Scientist: The target is a DUF4920 domain-containing protein from Bacteriovoracales, possibly just one domain of it.

Target sequence: MKNEVTKKPFYGKEIKKTKAIALDKIIKNHSAYNNKDVVMEANVEKVCAKKGCWMTLQGSDKTFRVKFHDYSYFVPMSLIGKKVWVEGKVIRKTLSIKDTKHYLEDAGASKKEIAAVTKPSFEYRIVAKGVKVVN

Starting minibinder, 92 residues: MTLEEFLKEIENADRDTLDFFGNLLEGEMNKLKKAGLLKFDKEAKKYYNALEEVFDGKLSDKRIKKIDKKVAKFFVKKGFFDEFIEFYKKNQ

The two are predicted to dock like this:
């Protein structure tokens, strides 16, 4: 696909929708958006240096890693810092106490830190079908 | 490219390269699943779940390498490794 100066670049499937929802709103209201393809808006924080096979989107409190659907496309490093629309799914995954402790152990966390895990948490999986630069 | 050669690439990979491998391995799994070639395969389900855990970004490089190698070996076992390697080379 050829990107032209007069047309904003897009990657993967072209987004035909004319409205986007802020990523933070989608995360806050995940149950309303679960299992739906939505168009989300956020700023790109990082792009994988190897081939652009993932990127991260900046949320208000943390960043969110984006996987490209069937990795049928890649994004360039030039997206860093740009505002984008992403069409895809945000799937909330519950991370059990057991899994959280296991990941902390792998990272070399202290016994105190591991013992402090008393509640399950959530991780978010973003799977994108398309990405469009908007500004 | 042989299995042994690909396993060496996994072993020597930095994190960004491992992420690339994980994406390609999962993509091949998705294609096979969509084509109905892995229907009712419990081993395929196990490896699909493992690759999703790799994507979640919580695993150490050591764990990711172990998973990637197991999936590559699984592709050899099922007769899909050459197809995967063509796909891998096309995206390199």
């Amino acid at each position: 696909m050829k990107n032209e100066v007069t047309k904003k670049p897009f990657y993967g499937k072209e987004i035909k929708k004319t409205k986007a929802i802020a990523l933070d709103k989608i995360i806050k209201n995940h149950s309303a958006y679960n299992n739906k393809d939505v168009v989300m808006e956020a700023n790109v924080e990082k792009v994988c240096a190897k081939k652009g096979c993932w990127m991260t989107l900046q949320g208000s409190d943390k960043t969110f890693r984006v996987k490209f659907h069937d990795y049928s496309y890649f994004v360039p490093m030039s997206l860093i810092g740009k505002k984008v629309w992403v069409e895809g799914k945000v799937i909330r995954k519950t991370l059990s106490i057991k899994d959280t402790k296991h990941y902390l152990e792998d990272a070399g966390a202290s016994k105190k830190e591991i013992a402090a895990v008393t509640k399950p948490s959530f991780e978010y999986r973003i799977v994108a079908k398309g990405v469009k630069v908007v500004n | 490219m042989t299995l042994e050669e690909f396993l060496k690439e996994i072993e020597n990979a930095d994190r960004d390269t491992l992420d690339f491998f994980g994406n390609l391995l999962e993509g091949e799994m998705n294609k096979l699943k969509k084509a109905g070639l892995l229907k009712f395969d419990k081993e395929a389900k196990k490896y699909y779940n493992a690759l999703e855990e790799v994507f979640d970004g919580k695993l150490s490089d050591k764990r990711i390498k172990k998973i990637d190698k197991k999936v590559a070996k699984f592709f050899v076992k099922k007769g899909f490794f050459d197809e995967f390697i063509e796909f891998y080379k096309k995206n390199q």

What does the site look like?

Colleague: The binder's helices 2 and 3 meet a surface that mixes aromatic target residues, including W54, Y71, F74 and Y103, with basic ones such as R65, K67, K93 and R125. All structures and binding changes here are computed, not measured.

Scientist: The first variant carries F20R and E53Q. Is it better, worse or tied with the start?

Colleague: Worse, by prediction. Binder F20, in helix 2, rests against target K50, K51, C53 and F74, while binder E53, in helix 3, hydrogen-bonds to target Y103. The variant cannot be placed reliably. Arginine beside two lysines may be repelled, but either mutation could be responsible. The start remains the parent, the design we build on.

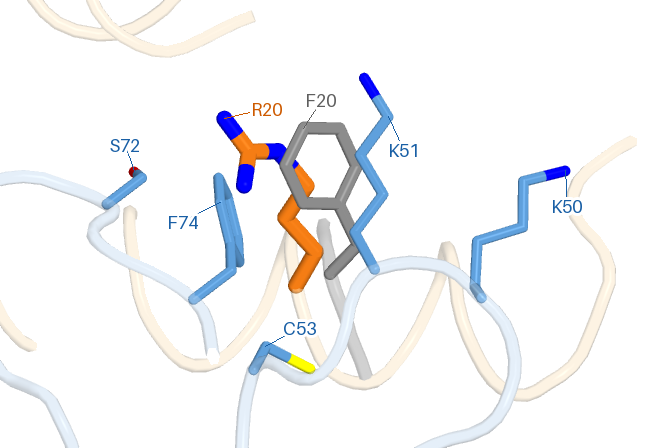
F20R is shown with target K50, K51, C53, S72 and F74, with the old side chain gray, the new one orange and target residues blue. Only one of the repeated predictions is pictured each time, with dashes for its possible hydrogen bonds; the description keeps to bonds found in a majority of the models.

Scientist: What do N23Y and K58R do to the interaction?

Colleague: They are predicted to tighten it. In helix 2, N23 touches target Y71 and hydrogen-bonds to the target backbone at C53. Tyrosine nestles among target C53, F68, Y71 and F74 and bonds to the backbone of Y73, plausibly covering more nonpolar surface while satisfying its hydroxyl. In the binder's loop, R58 keeps lysine's contacts with target Y103 and E123 and adds L95. The credit cannot be divided, and both carry forward.

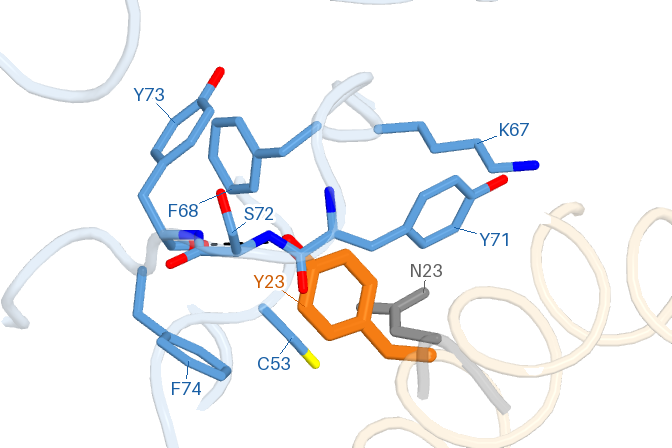
N23Y is shown with target C53, K67, F68, Y71, S72, Y73 and F74.

Scientist: Compared with that parent, does E26L improve binding?

Colleague: Yes, predicted binding improves. This helix 2 glutamate forms a salt bridge with target K67 and a hydrogen bond with target Y71. Leucine gives up both but still lies against the ring, which may suit a nonpolar neighbour here. Binder N30 also shifts from target Y71 to D70, so the benefit could be partly indirect. L26 stays.

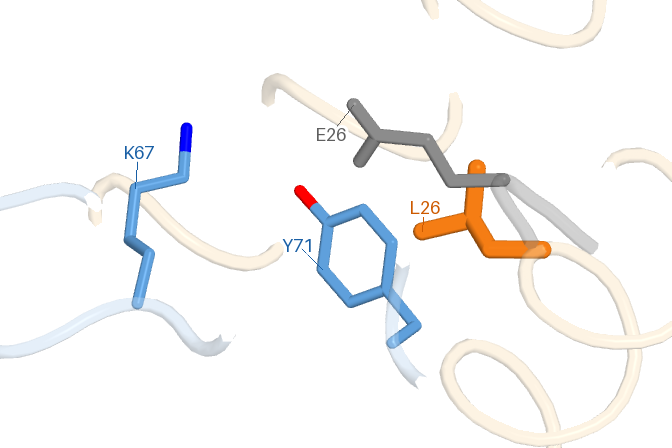
E26L is shown with target K67 and Y71.

Scientist: Do L26F and E53W damage the interface or benefit it?

Colleague: Binding is expected to suffer badly. F26 touches target Y71 just as leucine does, while W53 trades the hydrogen bond to target Y103 for contact with H102. Binder N30 lets go of target D70, and binder E52 stops leaning on target Y71. The bulkier rings may disturb their neighbours' fit. Neither is kept.

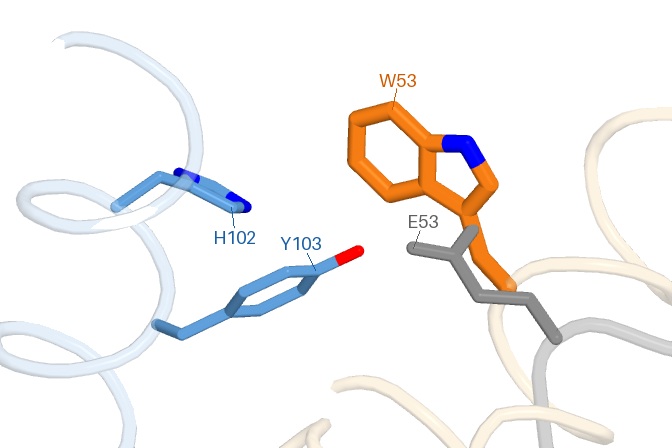
E53W is shown with target H102 and Y103.

Scientist: How would you tag N30R, D56Y and R58Y together: better, worse or tie?

Colleague: Far worse in the prediction. In helix 2, R30 leaves target D70 for H69 and Y71. In helix 3, D56 has salt bridges to target K67, K93 and R125, which tyrosine replaces with packing and hydrogen bonds. Binder Y58 loses the bridge to target E123. The new contacts probably cannot repay so much lost charge pairing, and the parent stands.

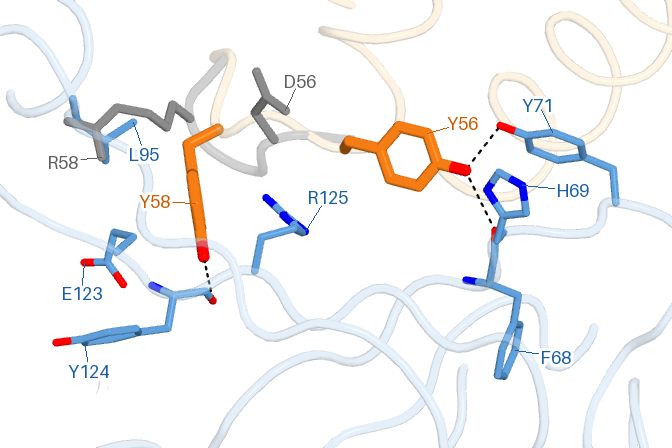
D56Y and R58Y are shown with target F68, H69, Y71, L95, E123, Y124 and R125, with the old binder laid onto the new pose.

Scientist: What happens to the interaction with K34Y, E53T and F55Y?

Colleague: The modelled interaction loosens. Binder K34, in helix 2, pairs with target D70, and binder E53 bonds to target Y103; neither replacement holds a lasting contact. In helix 3, Y55 keeps phenylalanine's packing against target W54, K67 and Y71 and adds a backbone hydrogen bond to R65. The polar losses may outweigh that gain. All three are dropped.

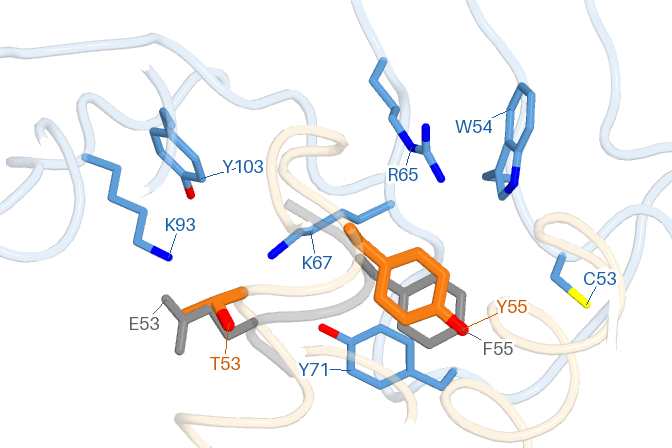
F55Y and E53T are shown with target C53, W54, R65, K67, Y71, K93 and Y103.

Scientist: Is binding improved over the parent with E52V and E53Y?

Colleague: No, it is predicted to decline. E52, in helix 3, hydrogen-bonds to target Y71, lies against it and makes a backbone hydrogen bond to target K67. Valine only grazes them, and binder Y53 hardly reaches target Y103. A short, nonpolar side chain seems a poor substitute at 52, though this pair cannot establish that. The parent is unchanged.

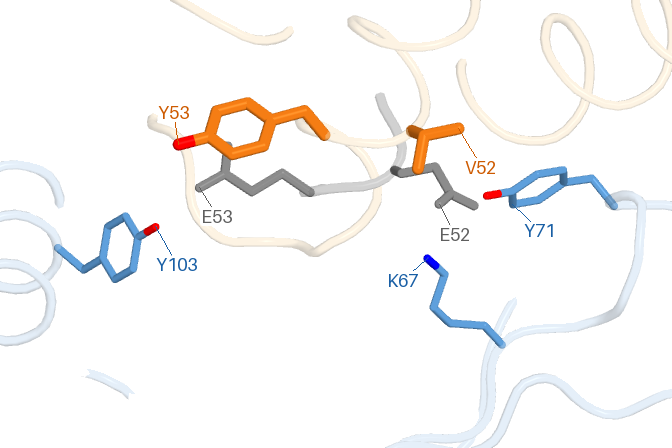
E52V and E53Y are shown with target K67, Y71 and Y103.

Scientist: Does E52L alone help or harm the interface?

Colleague: It harms computed binding severely. Leucine still touches target Y71, but both hydrogen bonds disappear, and binder N30 loses target D70. This suggests that packing alone is insufficient at 52, where a carboxylate can accept a bond from the tyrosine's hydroxyl near a positive lysine. E52 stays.

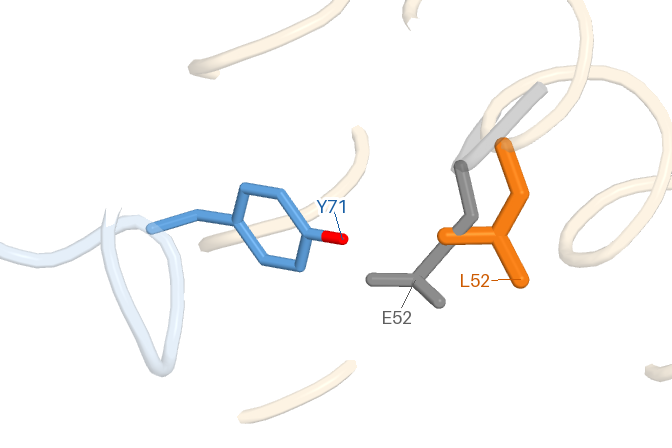
E52L is shown with target Y71.

Scientist: Better, worse or tie for K34R with G57N?

Colleague: Better, as modelled. R34 preserves the salt bridge to target D70. At the end of helix 3, G57 brushes target R65, whereas asparagine brushes target Y103. Elsewhere, binder E52 gains a salt bridge to target K67 and binder N30 another hydrogen bond to target D70, although binder E53 loses its bond to target Y103. A subtle resettling may explain the gain. This becomes the parent.

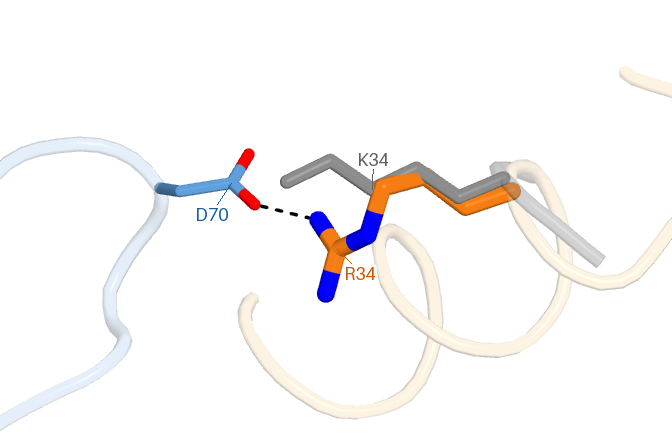
K34R is shown with target D70.

Scientist: How do L26E and D56S affect the interaction?

Colleague: They loosen it sharply in the prediction. In the parent, L26 lies against target Y71 and D56 pairs with target K67. The variant has no dependable pose, so its contacts are unknown. It reverses a favourable mutation and removes an acid facing a basic patch, and both may cost something. We keep the parent.

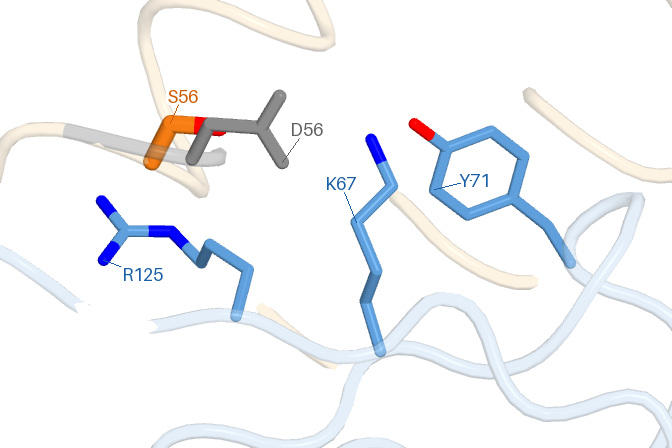
D56S is shown with target K67, Y71 and R125, with the variant laid onto the parent's pose.

Scientist: Do D19I and E52W improve on the parent's binding?

Colleague: No, predicted binding falls steeply. D19, in helix 2, hydrogen-bonds to target W54, and binder E52 engages target K67 and Y71. No trustworthy arrangement emerges for the variant, but neither new side chain can accept hydrogen bonds or pair charges as a carboxylate does. Both are discarded.

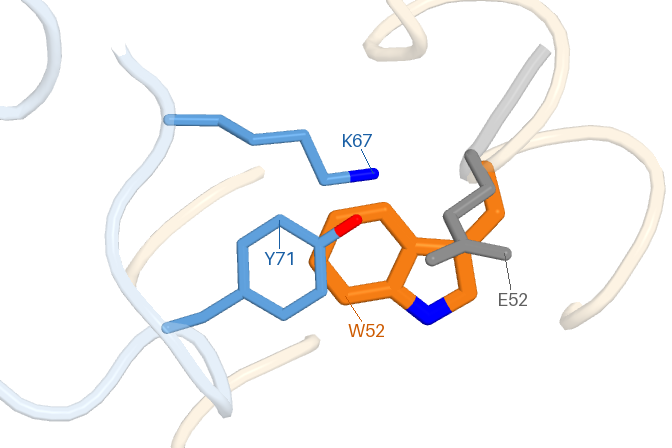
E52W is shown with target K67 and Y71, with the variant laid onto the parent's pose.

Scientist: Is the interface damaged or helped by Y48F, E52V and E53Q?

Colleague: Binding is expected to suffer greatly. Position 48, in helix 3, only skims target Y71 with either ring, and binder Q53 loses an already faint contact with target Y103. The clearest change is V52 giving up the salt bridge to target K67 and the hydrogen bond to target Y71, making it the likeliest cause. None carries forward.

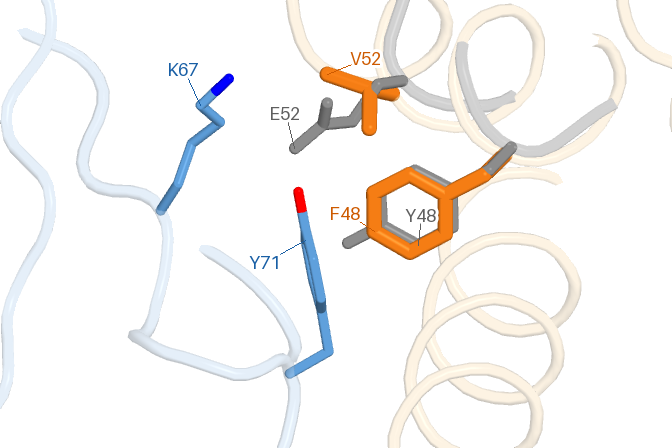
E52V and Y48F are shown with target K67 and Y71.

Scientist: Which tag fits R63L: better, worse or tie?

Colleague: Worse, by computation. From helix 4, R63 forms a salt bridge with target D106 and a hydrogen bond with target H102. Leucine makes no persistent contact, presumably lacking the reach and charge for that target helix. Arginine stays.

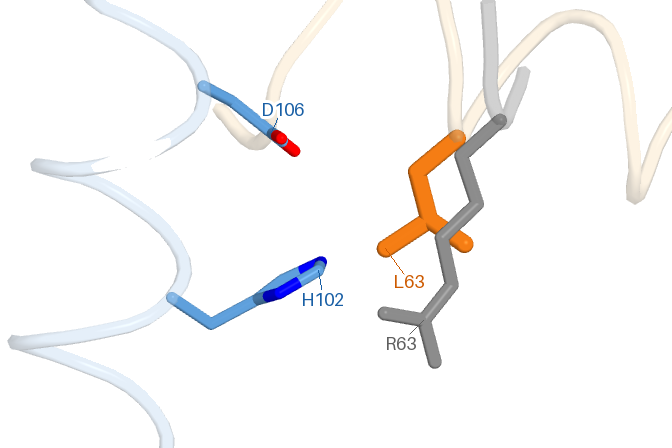
R63L is shown with target H102 and D106.

Scientist: What do G22V and I64T do to the interaction?

Colleague: They tighten the modelled interaction. Neither position, in helices 2 and 4 respectively, steadily touches the target before or after. Binder N57 gains a hydrogen bond to target Y103, but other bonds are lost, so the contacts do not explain the result. Both mutations join the parent.

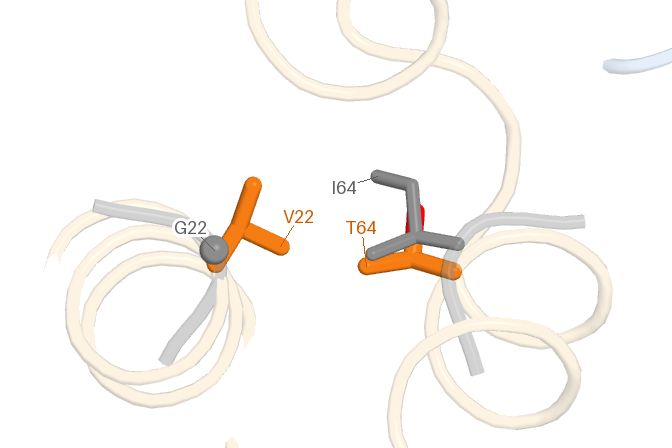
G22V and I64T are shown, with no target residue close enough to draw.

Scientist: Does binding improve with G27A, D61P and E83R?

Colleague: Yes, it is predicted to. In helix 2, G27 scarcely meets target D70 and Y71, whereas alanine's methyl group settles against Y71. Binder N30 also regains contacts with target D70. Binder positions 61 and 83, in helices 4 and 5, have no stable target contact either way. Alanine may fill a small gap and steady its helix, but its contribution is not isolated. All three are kept.

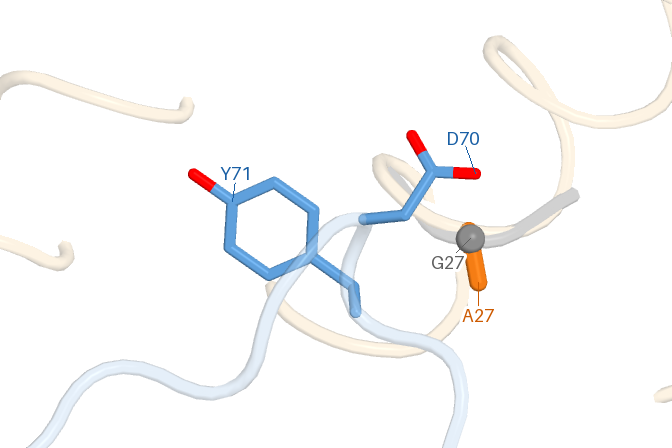
G27A is shown with target D70 and Y71.

Scientist: Do Y23N and N57K benefit or damage the interface?

Colleague: They damage predicted binding heavily. The parent's Y23 sits among target C53, F68, Y71 and F74, and its N57 now hydrogen-bonds to target K93 and Y103. The variant finds no convincing placement. Removing the ring may leave a hollow, and lysine may be repelled by target K93. The parent stands.

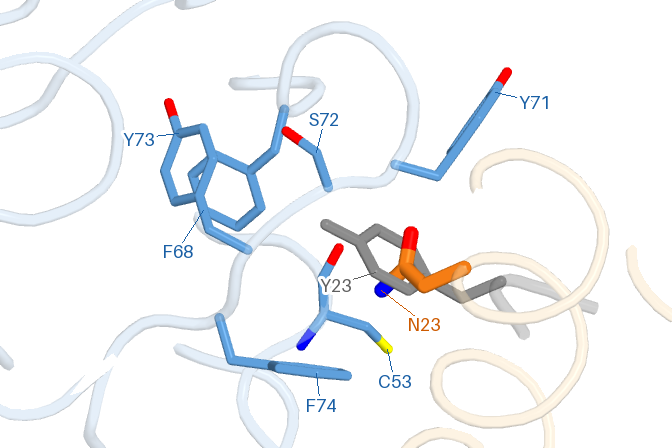
Y23N is shown with target C53, F68, Y71, S72, Y73 and F74, with the variant laid onto the parent's pose.

Scientist: Which design is best overall?

Colleague: That parent, carrying G22V, N23Y, E26L, G27A, K34R, G57N, K58R, D61P, I64T and E83R. Its predicted binding is far better than the start's, and its interface is modelled with confidence.

Final sequence: MTLEEFLKEIENADRDTLDFFVYLLLAEMNKLKRAGLLKFDKEAKKYYNALEEVFDNRLSPKRTKKIDKKVAKFFVKKGFFDRFIEFYKKNQ

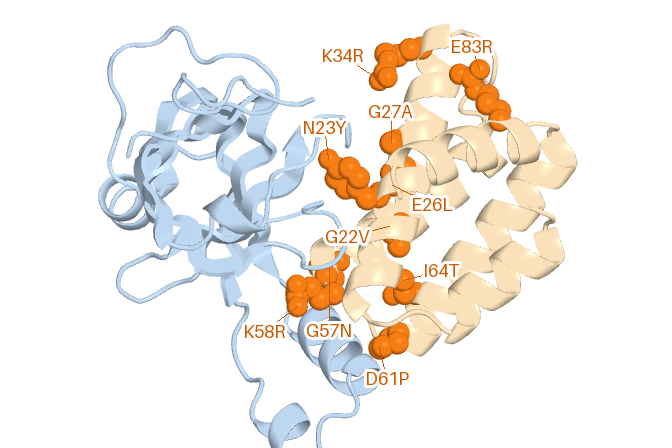
The final complex is shown with the target pale blue, the binder pale orange and side chains that differ from the start as orange spheres.

Scientist: So what does this target want from a binder?

Colleague: The predictions favor nonpolar packing around the target's aromatic loop residues, bordered by matched charges. On the binder, that means rings at F20, Y23 and F55, with leucine at 26 and perhaps alanine at 27 against target Y71. They favor acids at binder 52 and 56, facing target K67 and R125, and positive side chains at binder 34 and 63, facing target D70 and D106. Binder D19 and N57 add hydrogen bonds to target W54 and Y103, respectively.

Single mutations support binder L26, E52 and R63 directly; the rest is inferred from combinations and contacts. The predictions argue against trading the binder's paired charges for hydrophobic side chains, especially at 52, and, less certainly, against replacing its rings at 20 and 23 with charged or small polar residues.